# Fitting a nanobody to the helical face of a YlbF family regulator

The nanobody covers a mostly helical surface on a YlbF family regulator from a Bacillota bacterium. One part of this surface mixes aliphatic side chains with polar and charged ones, and another is rich in carboxylates and amides. Everything said here about structure and binding comes from computational prediction, not measurement.

Target sequence: MIKEKAAELAAAIKESEEYKGLQSARARVKLDPNASDLLDRLQLLQEKIIGLQQQGQAITQEVVEELRTLEGQMQLNLTLRHMVESQQKFEDLMDGVNQILAETLN

Starting nanobody: EVQLVESGGGLVQAGGSLRLSCAASGFDLSINKMGWYRQAPGKQRVVVASIKRSGRASYPDSVKGRFTISRDNAKNTVYLQMNSLKPEDTAVYYCAKYSLLSGIPLHWGQGTQVTVSS

Backbone model:
Amino acid sequence: MIKEKAAELAAAIKESEEYKGLQSARARVKLDPNASDLLDRLQLLQEKIIGLQQQGQAITQEVVEELRTLEGQMQLNLTLRHMVESQQKFEDLMDGVNQILAETLN
Amino acid sequence: EVQLVESGGGLVQAGGSLRLSCAASGFDLSINKMGWYRQAPGKQRVVVASIKRSGRASYPDSVKGRFTISRDNAKNTVYLQMNSLKPEDTAVYYCAKYSLLSGIPLHWGQGTQVTVSS
């Protein structure tokens, strides 16, 4: 019974505007070479930052400045900006679902 | 250019209240996680509140129940309501804008001094 309800929830999530919008936005990024390149650079920098944090090392001002520059460029790329906004809307949906579970199982 | 300008700090007696404001410009507040940090003399800067785009807030135990972060996206402003203030809350308070992707603070304001007298 619990697994059946989980499958029903997953199906409802997949029918949501948030999920469909995110899948569409991701497909657009794959077709836009400038958006894809910028996203790759942002992801590489993010992996570097995570690595430094896991090693207990300080994030240098050079890394912070590079991140500021790349995020500024991302905000000016309409395809990538749309994808990030779609991702955020989907995360908000999932936060709402998780909040209901947390409050109920309290 | 991203700018964050804190205001509302000052001197207050223990048990009192202050409301800090962070005027934001140069970015879309509505899509950013925001936070308030504080730095006491000789100490590291630490988070005292954060707020997601959704409005969901998080607080460390030291201030939970006394501090409330909120956002007004129409005014491009973030607030920190501080109640039941204690002398250990004395610090410079900083508004922070988080990176959209990495979860680290990326931009800071100049800070506003809060002094709580006994």

Numbering is sequential along each chain, with no antibody scheme. At the start, the binder's CDR3 loop lies across target L42, I49, L67 and M74 and hydrogen-bonds to target Q46, R68 and E71. CDR2 forms salt bridges with target D92 and D95, and the CDR1 backbone bonds to target Q88. All mutations are in the binder, and each variant is built on and compared with the working design, the best so far.

## D to E at position 28, S to N at position 99

This pair is predicted to be strongly deleterious and is dropped. D28 in CDR1 has no stable partner, whereas S99 in CDR3 hydrogen-bonds to target E71. Asparagine may fit that spot poorly, but the variant cannot be placed reliably on the target, so the cause is uncertain.

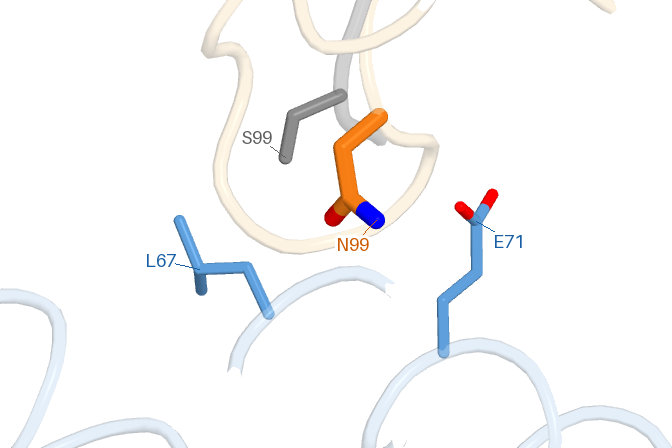
S to N at position 99 beside target L67 and E71, with the old side chain gray, the new one orange and target residues blue. These views use one predicted model apiece and draw its polar contacts as dashes; the text counts only contacts that most of the models share.

## K to R at position 52, R to Y at position 56

Predicted affinity rises, and both CDR2 mutations enter the working design. K52 pairs only with target D95, while arginine's broad guanidinium group bridges target E91 and D95. Y56 gives up a hydrogen bond to target Q99 and rests against target D95 and N98. Binder S54 also gains a hydrogen bond to that aspartate, so fuller engagement of the acidic patch is the likely benefit.

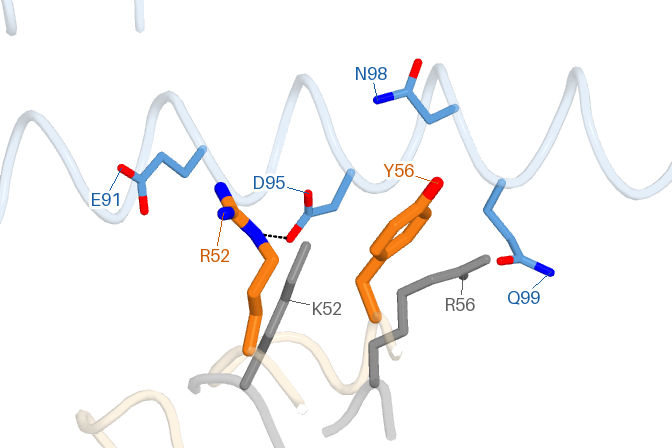
R to Y at position 56 and K to R at position 52, with target E91, D95, N98 and Q99.

## I to L at position 31, I to V at position 104

Predicted affinity falls sharply, so the working design stands. Position 31 in CDR1 keeps its backbone bond to target Q88. In CDR3, I104 sits against target I49, I59 and L67, but valine, one carbon smaller, loses I59 and only grazes the other two. Poorer coverage of this hydrophobic patch probably contributes, alongside losses such as a salt bridge from binder K97 to target E71.

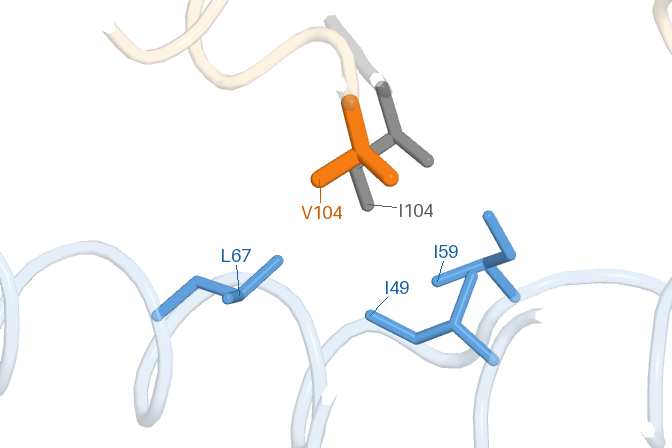
I to V at position 104, with target I49, I59 and L67.

## R to K at position 52, S to K at position 102

The two lysines are predicted to be highly deleterious, and neither is kept. K102 in CDR3 meets target Q46 more fully than serine does, but K52 holds only target D95 and lets go of E91. This suggests that reaching both carboxylates matters, though the new charge at 102 may also cost something.

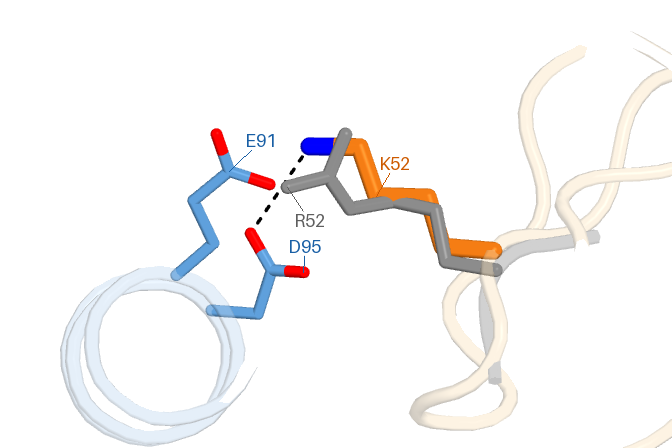
R to K at position 52, with target E91 and D95.

## I to D at position 31, A to I at position 57, L to T at position 101, S to L at position 102

Together these are predicted to be beneficial, and all four are carried forward. T101 still touches target L42 and M74, and hydrogen-bonds to target E71 through both hydroxyl and backbone. L102 settles against target L42, Q46 and L67, where serine makes little contact. D31 keeps the backbone bond to target Q88, and position 57 in CDR2 still has no lasting contact. The CDR3 pair plausibly helps by matching polar to polar and nonpolar to nonpolar, but its effect is not isolated.

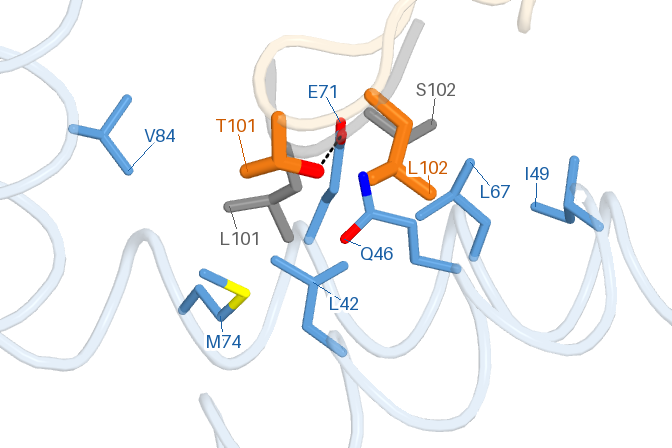
L to T at position 101 and S to L at position 102, with target L42, Q46, L67 and E71 among the residues drawn.

## R to Q at position 53, Y to H at position 56, L to V at position 102, H to E at position 107

Here predicted affinity falls, and the variant is set aside. In CDR2, Q53 hydrogen-bonds to target Q88 but lacks arginine's salt bridge to target D92, and H56 trades tyrosine's broad contact for a bond to target Q99. V102 shifts from target L42 to I49. New salt bridges, from E107 to target R68 and from R52 to target D92, apparently do not compensate.

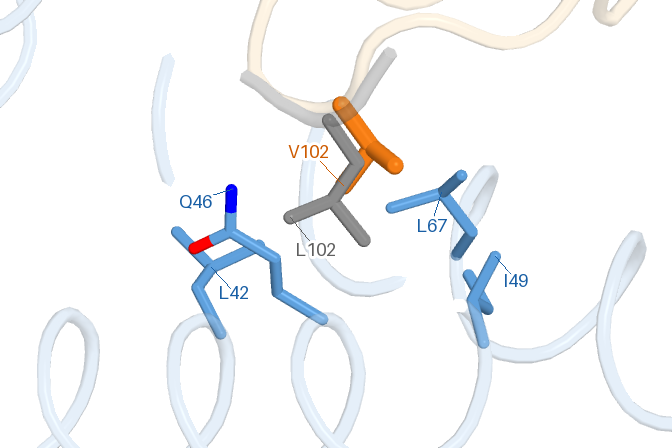
L to V at position 102, with target L42, Q46, I49 and L67.

## G to D at position 103, L to V at position 106

This CDR3 variant is predicted to be beneficial and becomes the working design. Like leucine, V106 lies against target V64, L67 and R68 and keeps a backbone bond to that arginine. Neither glycine nor aspartate at 103 has a steady partner. Binder S99 gains contact with target L67 while binder L100 leaves target Q75, small shifts that do not really explain the gain.

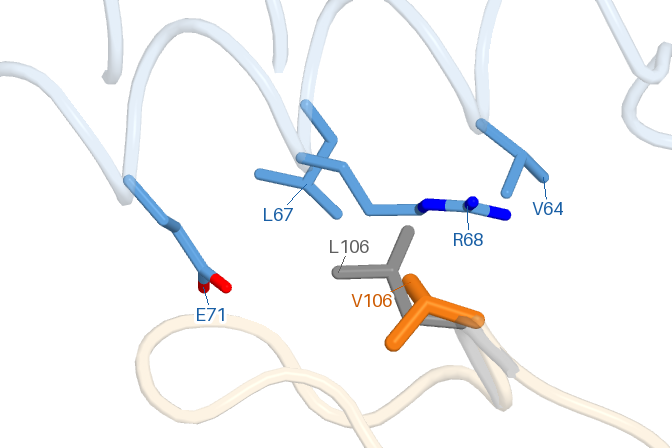
L to V at position 106, with target V64, L67, R68 and E71.

## R to Y at position 52, L to Q at position 102

A large fall in predicted affinity rules this variant out. Uncharged Y52 only brushes target D95, so the salt bridges to target E91 and D95 disappear. Q102 leaves target L42 and brings a polar amide against target I49 and L67. Either mismatch could account for the fall.

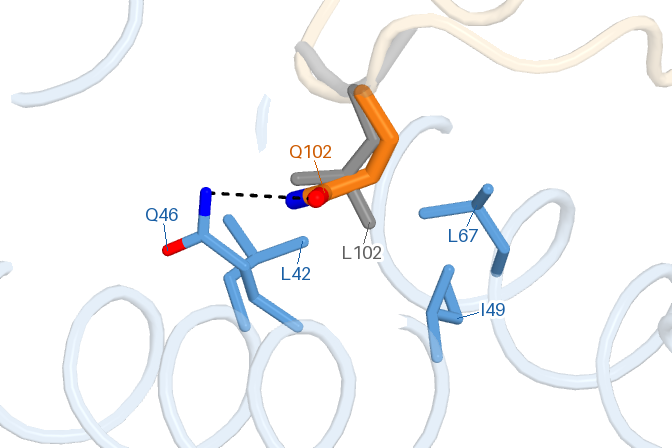
L to Q at position 102, with target L42, Q46, I49 and L67.

## R to Y at position 53, L to I at position 102

These mutations are predicted to be strongly deleterious and are not retained. Y53 stays on target Q88 and bonds to its backbone, but cannot replace the salt bridge to target D92. I102 moves from target L42 to I49, and binder T101 loses L42 as well. Since valine and glutamine shift the same way, leucine's shape may be what lets position 102 reach that residue.

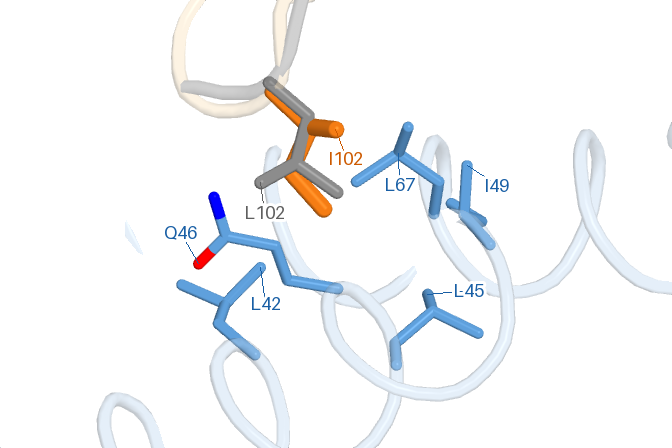
L to I at position 102, with target L42, L45, Q46, I49 and L67.

## R to Q at position 53, Y to W at position 56, T to R at position 101, V to Q at position 106

Predicted affinity falls steeply, leaving the working design unchanged. No dependable binding arrangement emerges, so the new contacts are unknown. The mutations remove the charge facing target D92, the hydroxyl facing target E71 and a nonpolar group on target V64 and L67, while enlarging the ring at 56. Any of these could contribute.

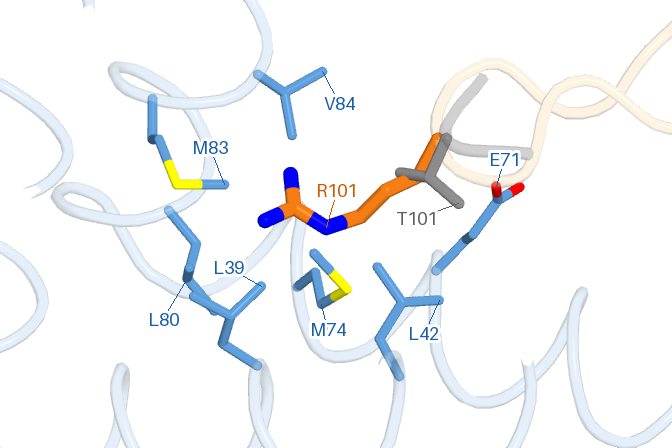
T to R at position 101, laid onto the earlier design's pose, with target residues including L42, E71, M74 and V84.

## L to I at position 102, I to A at position 104

The combination is predicted to be deleterious and is discarded. I102 again loses target L42, this time picking up target L45 and I49. Alanine's methyl group at 104 keeps target I49 but falls short of I59 and L67. As with valine, a smaller side chain seems to leave this patch underfilled.

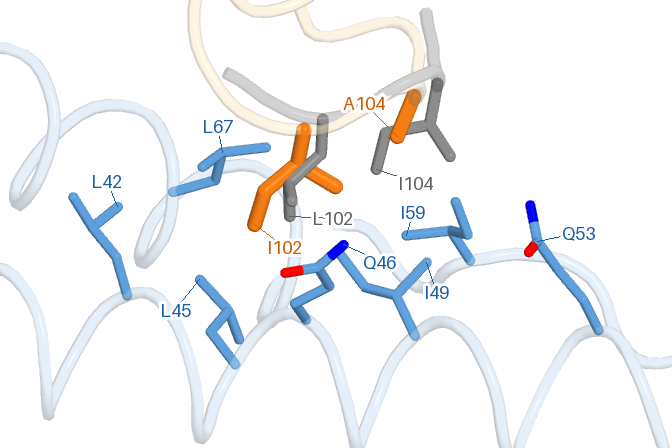
L to I at position 102 and I to A at position 104, with target residues including L42, L45, I49, I59 and L67.

## S to F at position 54, T to I at position 101

Predicted affinity falls far below that of the working design, which stays. S54 in CDR2 hydrogen-bonds to target D95, and T101 to target E71. Both mutations put a larger nonpolar group where a hydroxyl meets a carboxylate. That is a plausible cause, although the modelled complex is too uncertain to confirm it.

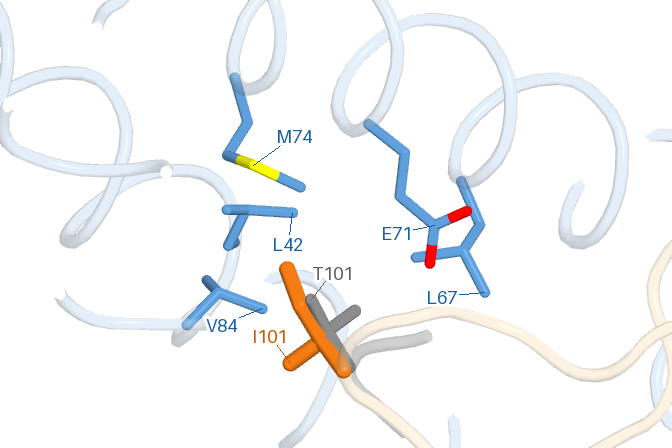
T to I at position 101, with target L42, L67, E71, M74 and V84.

## I to L at position 104, H to R at position 107

With these CDR3 mutations predicted affinity falls, and neither is adopted. L104 retains target I49 and I59 but loses L67, suggesting that branching matters as well as size. R107 lies against target R68 as histidine does, but brings two positive charges together, which probably repel. Binder R52 also loses its bridge to target E91.

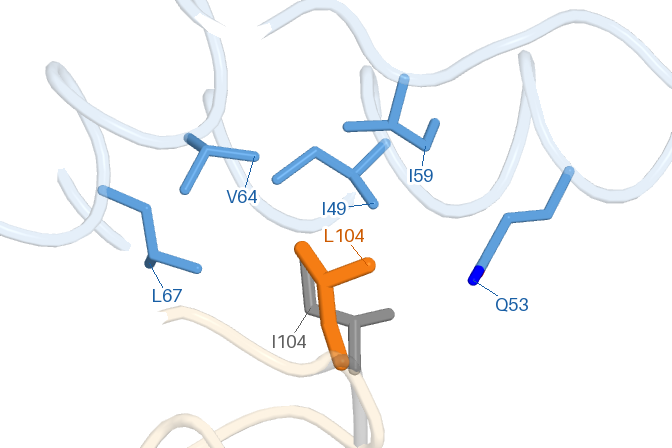
I to L at position 104, with target I49, Q53, I59, V64 and L67.

## L to S at position 100, T to H at position 101

This variant is predicted to be highly deleterious and goes no further. The contacts do not show why: S100 keeps the backbone bond to target E71, and H101 preserves threonine's hydrogen bonds while adding target M74 and V84. Histidine may crowd the site, or leucine at 100 may support the shape of CDR3.

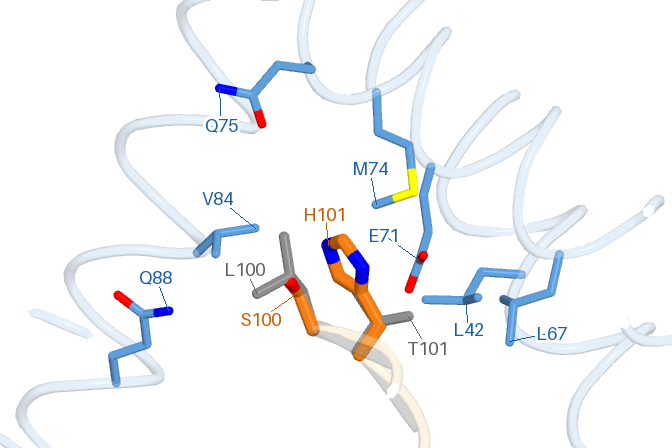
T to H at position 101 and L to S at position 100, with target residues including L42, E71, M74, Q75 and V84.

## Y to Q at position 56, H to W at position 107

The fall in predicted affinity is large, and the working design holds. Y56 spans target D95, N98 and Q99, whereas glutamine reaches only D95. W107 finds no partner beyond histidine's, target R68, and binder L102 slips off target L42. Losing tyrosine's flat surface is a reasonable explanation, though tryptophan's bulk may share the blame.

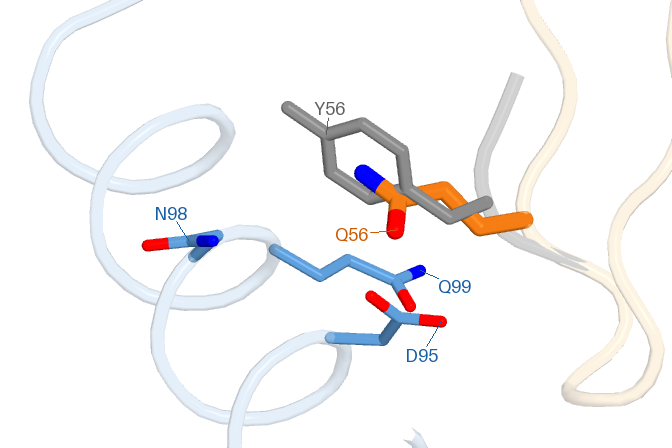
Y to Q at position 56, with target D95, N98 and Q99.

## R to I at position 52, V to W at position 106

Predicted to be severely deleterious, this pair is left behind. The prediction settles on no trustworthy complex, so only the old contacts offer clues. Isoleucine cannot form salt bridges with target E91 and D95, and tryptophan may be too large for valine's place against target V64, L67 and R68.

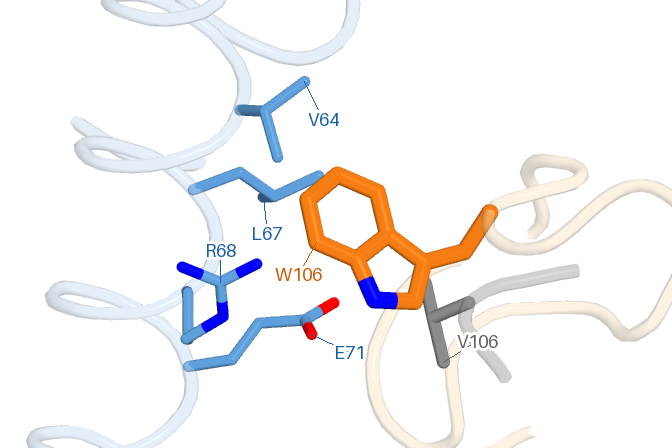
V to W at position 106, with target V64, L67, R68 and E71.

## R to M at position 52, T to F at position 101

Predicted affinity falls heavily, and the mutations are not kept. Methionine is long but uncharged, and merely skims target D95. F101 adds contact with target M74 and V84 but forfeits the hydrogen bonds to target E71. Extra nonpolar contact appears to be a poor exchange for these polar interactions.

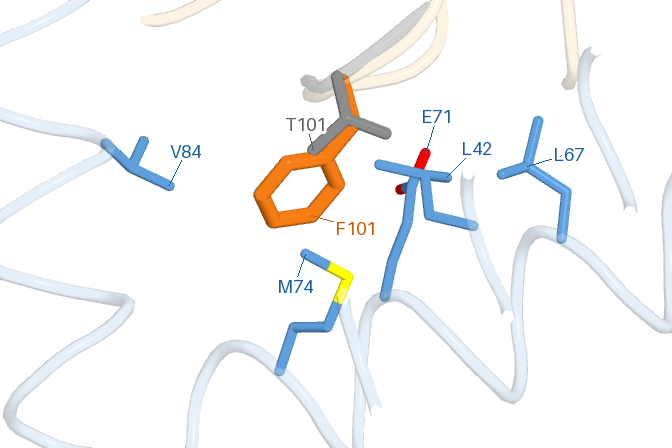
T to F at position 101, with target L42, L67, E71, M74 and V84.

## The final design and what the target favors

The best design is the one that emerges from G to D at position 103 and L to V at position 106. It also carries D31, R52, Y56, I57, T101 and L102 from earlier variants. Its predicted affinity is far above that of the start, and its interface is modelled with confidence.

Final sequence: EVQLVESGGGLVQAGGSLRLSCAASGFDLSDNKMGWYRQAPGKQRVVVASIRRSGYISYPDSVKGRFTISRDNAKNTVYLQMNSLKPEDTAVYYCAKYSLTLDIPVHWGQGTQVTVSS

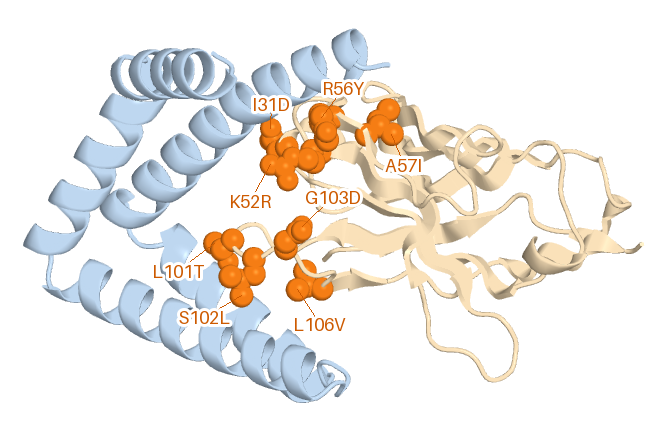
The whole final complex, with the target pale blue, the binder pale orange and side chains that differ from the start as orange spheres.

Every variant combines mutations, so preferences at single positions are inferences. In CDR2, the predictions favor arginines at 52 and 53 to pair with target E91, D92 and D95, a small hydroxyl at 54 for target D95, and tyrosine at 56 lying across target D95, N98 and Q99.

In CDR3, they favor serine at 99 and threonine at 101 around target E71, with leucine retained between them. The nonpolar surface is best served by aliphatic side chains of particular shape: leucine at 102 for target L42 and L67, isoleucine at 104 for target I49, I59 and L67, and a compact valine at 106 beside target V64 and R68.

They argue against removing the CDR2 arginines, putting bulky residues at 54, 101 or 106, shrinking or reshaping 102 and 104, and placing a positive charge at 107 next to target R68.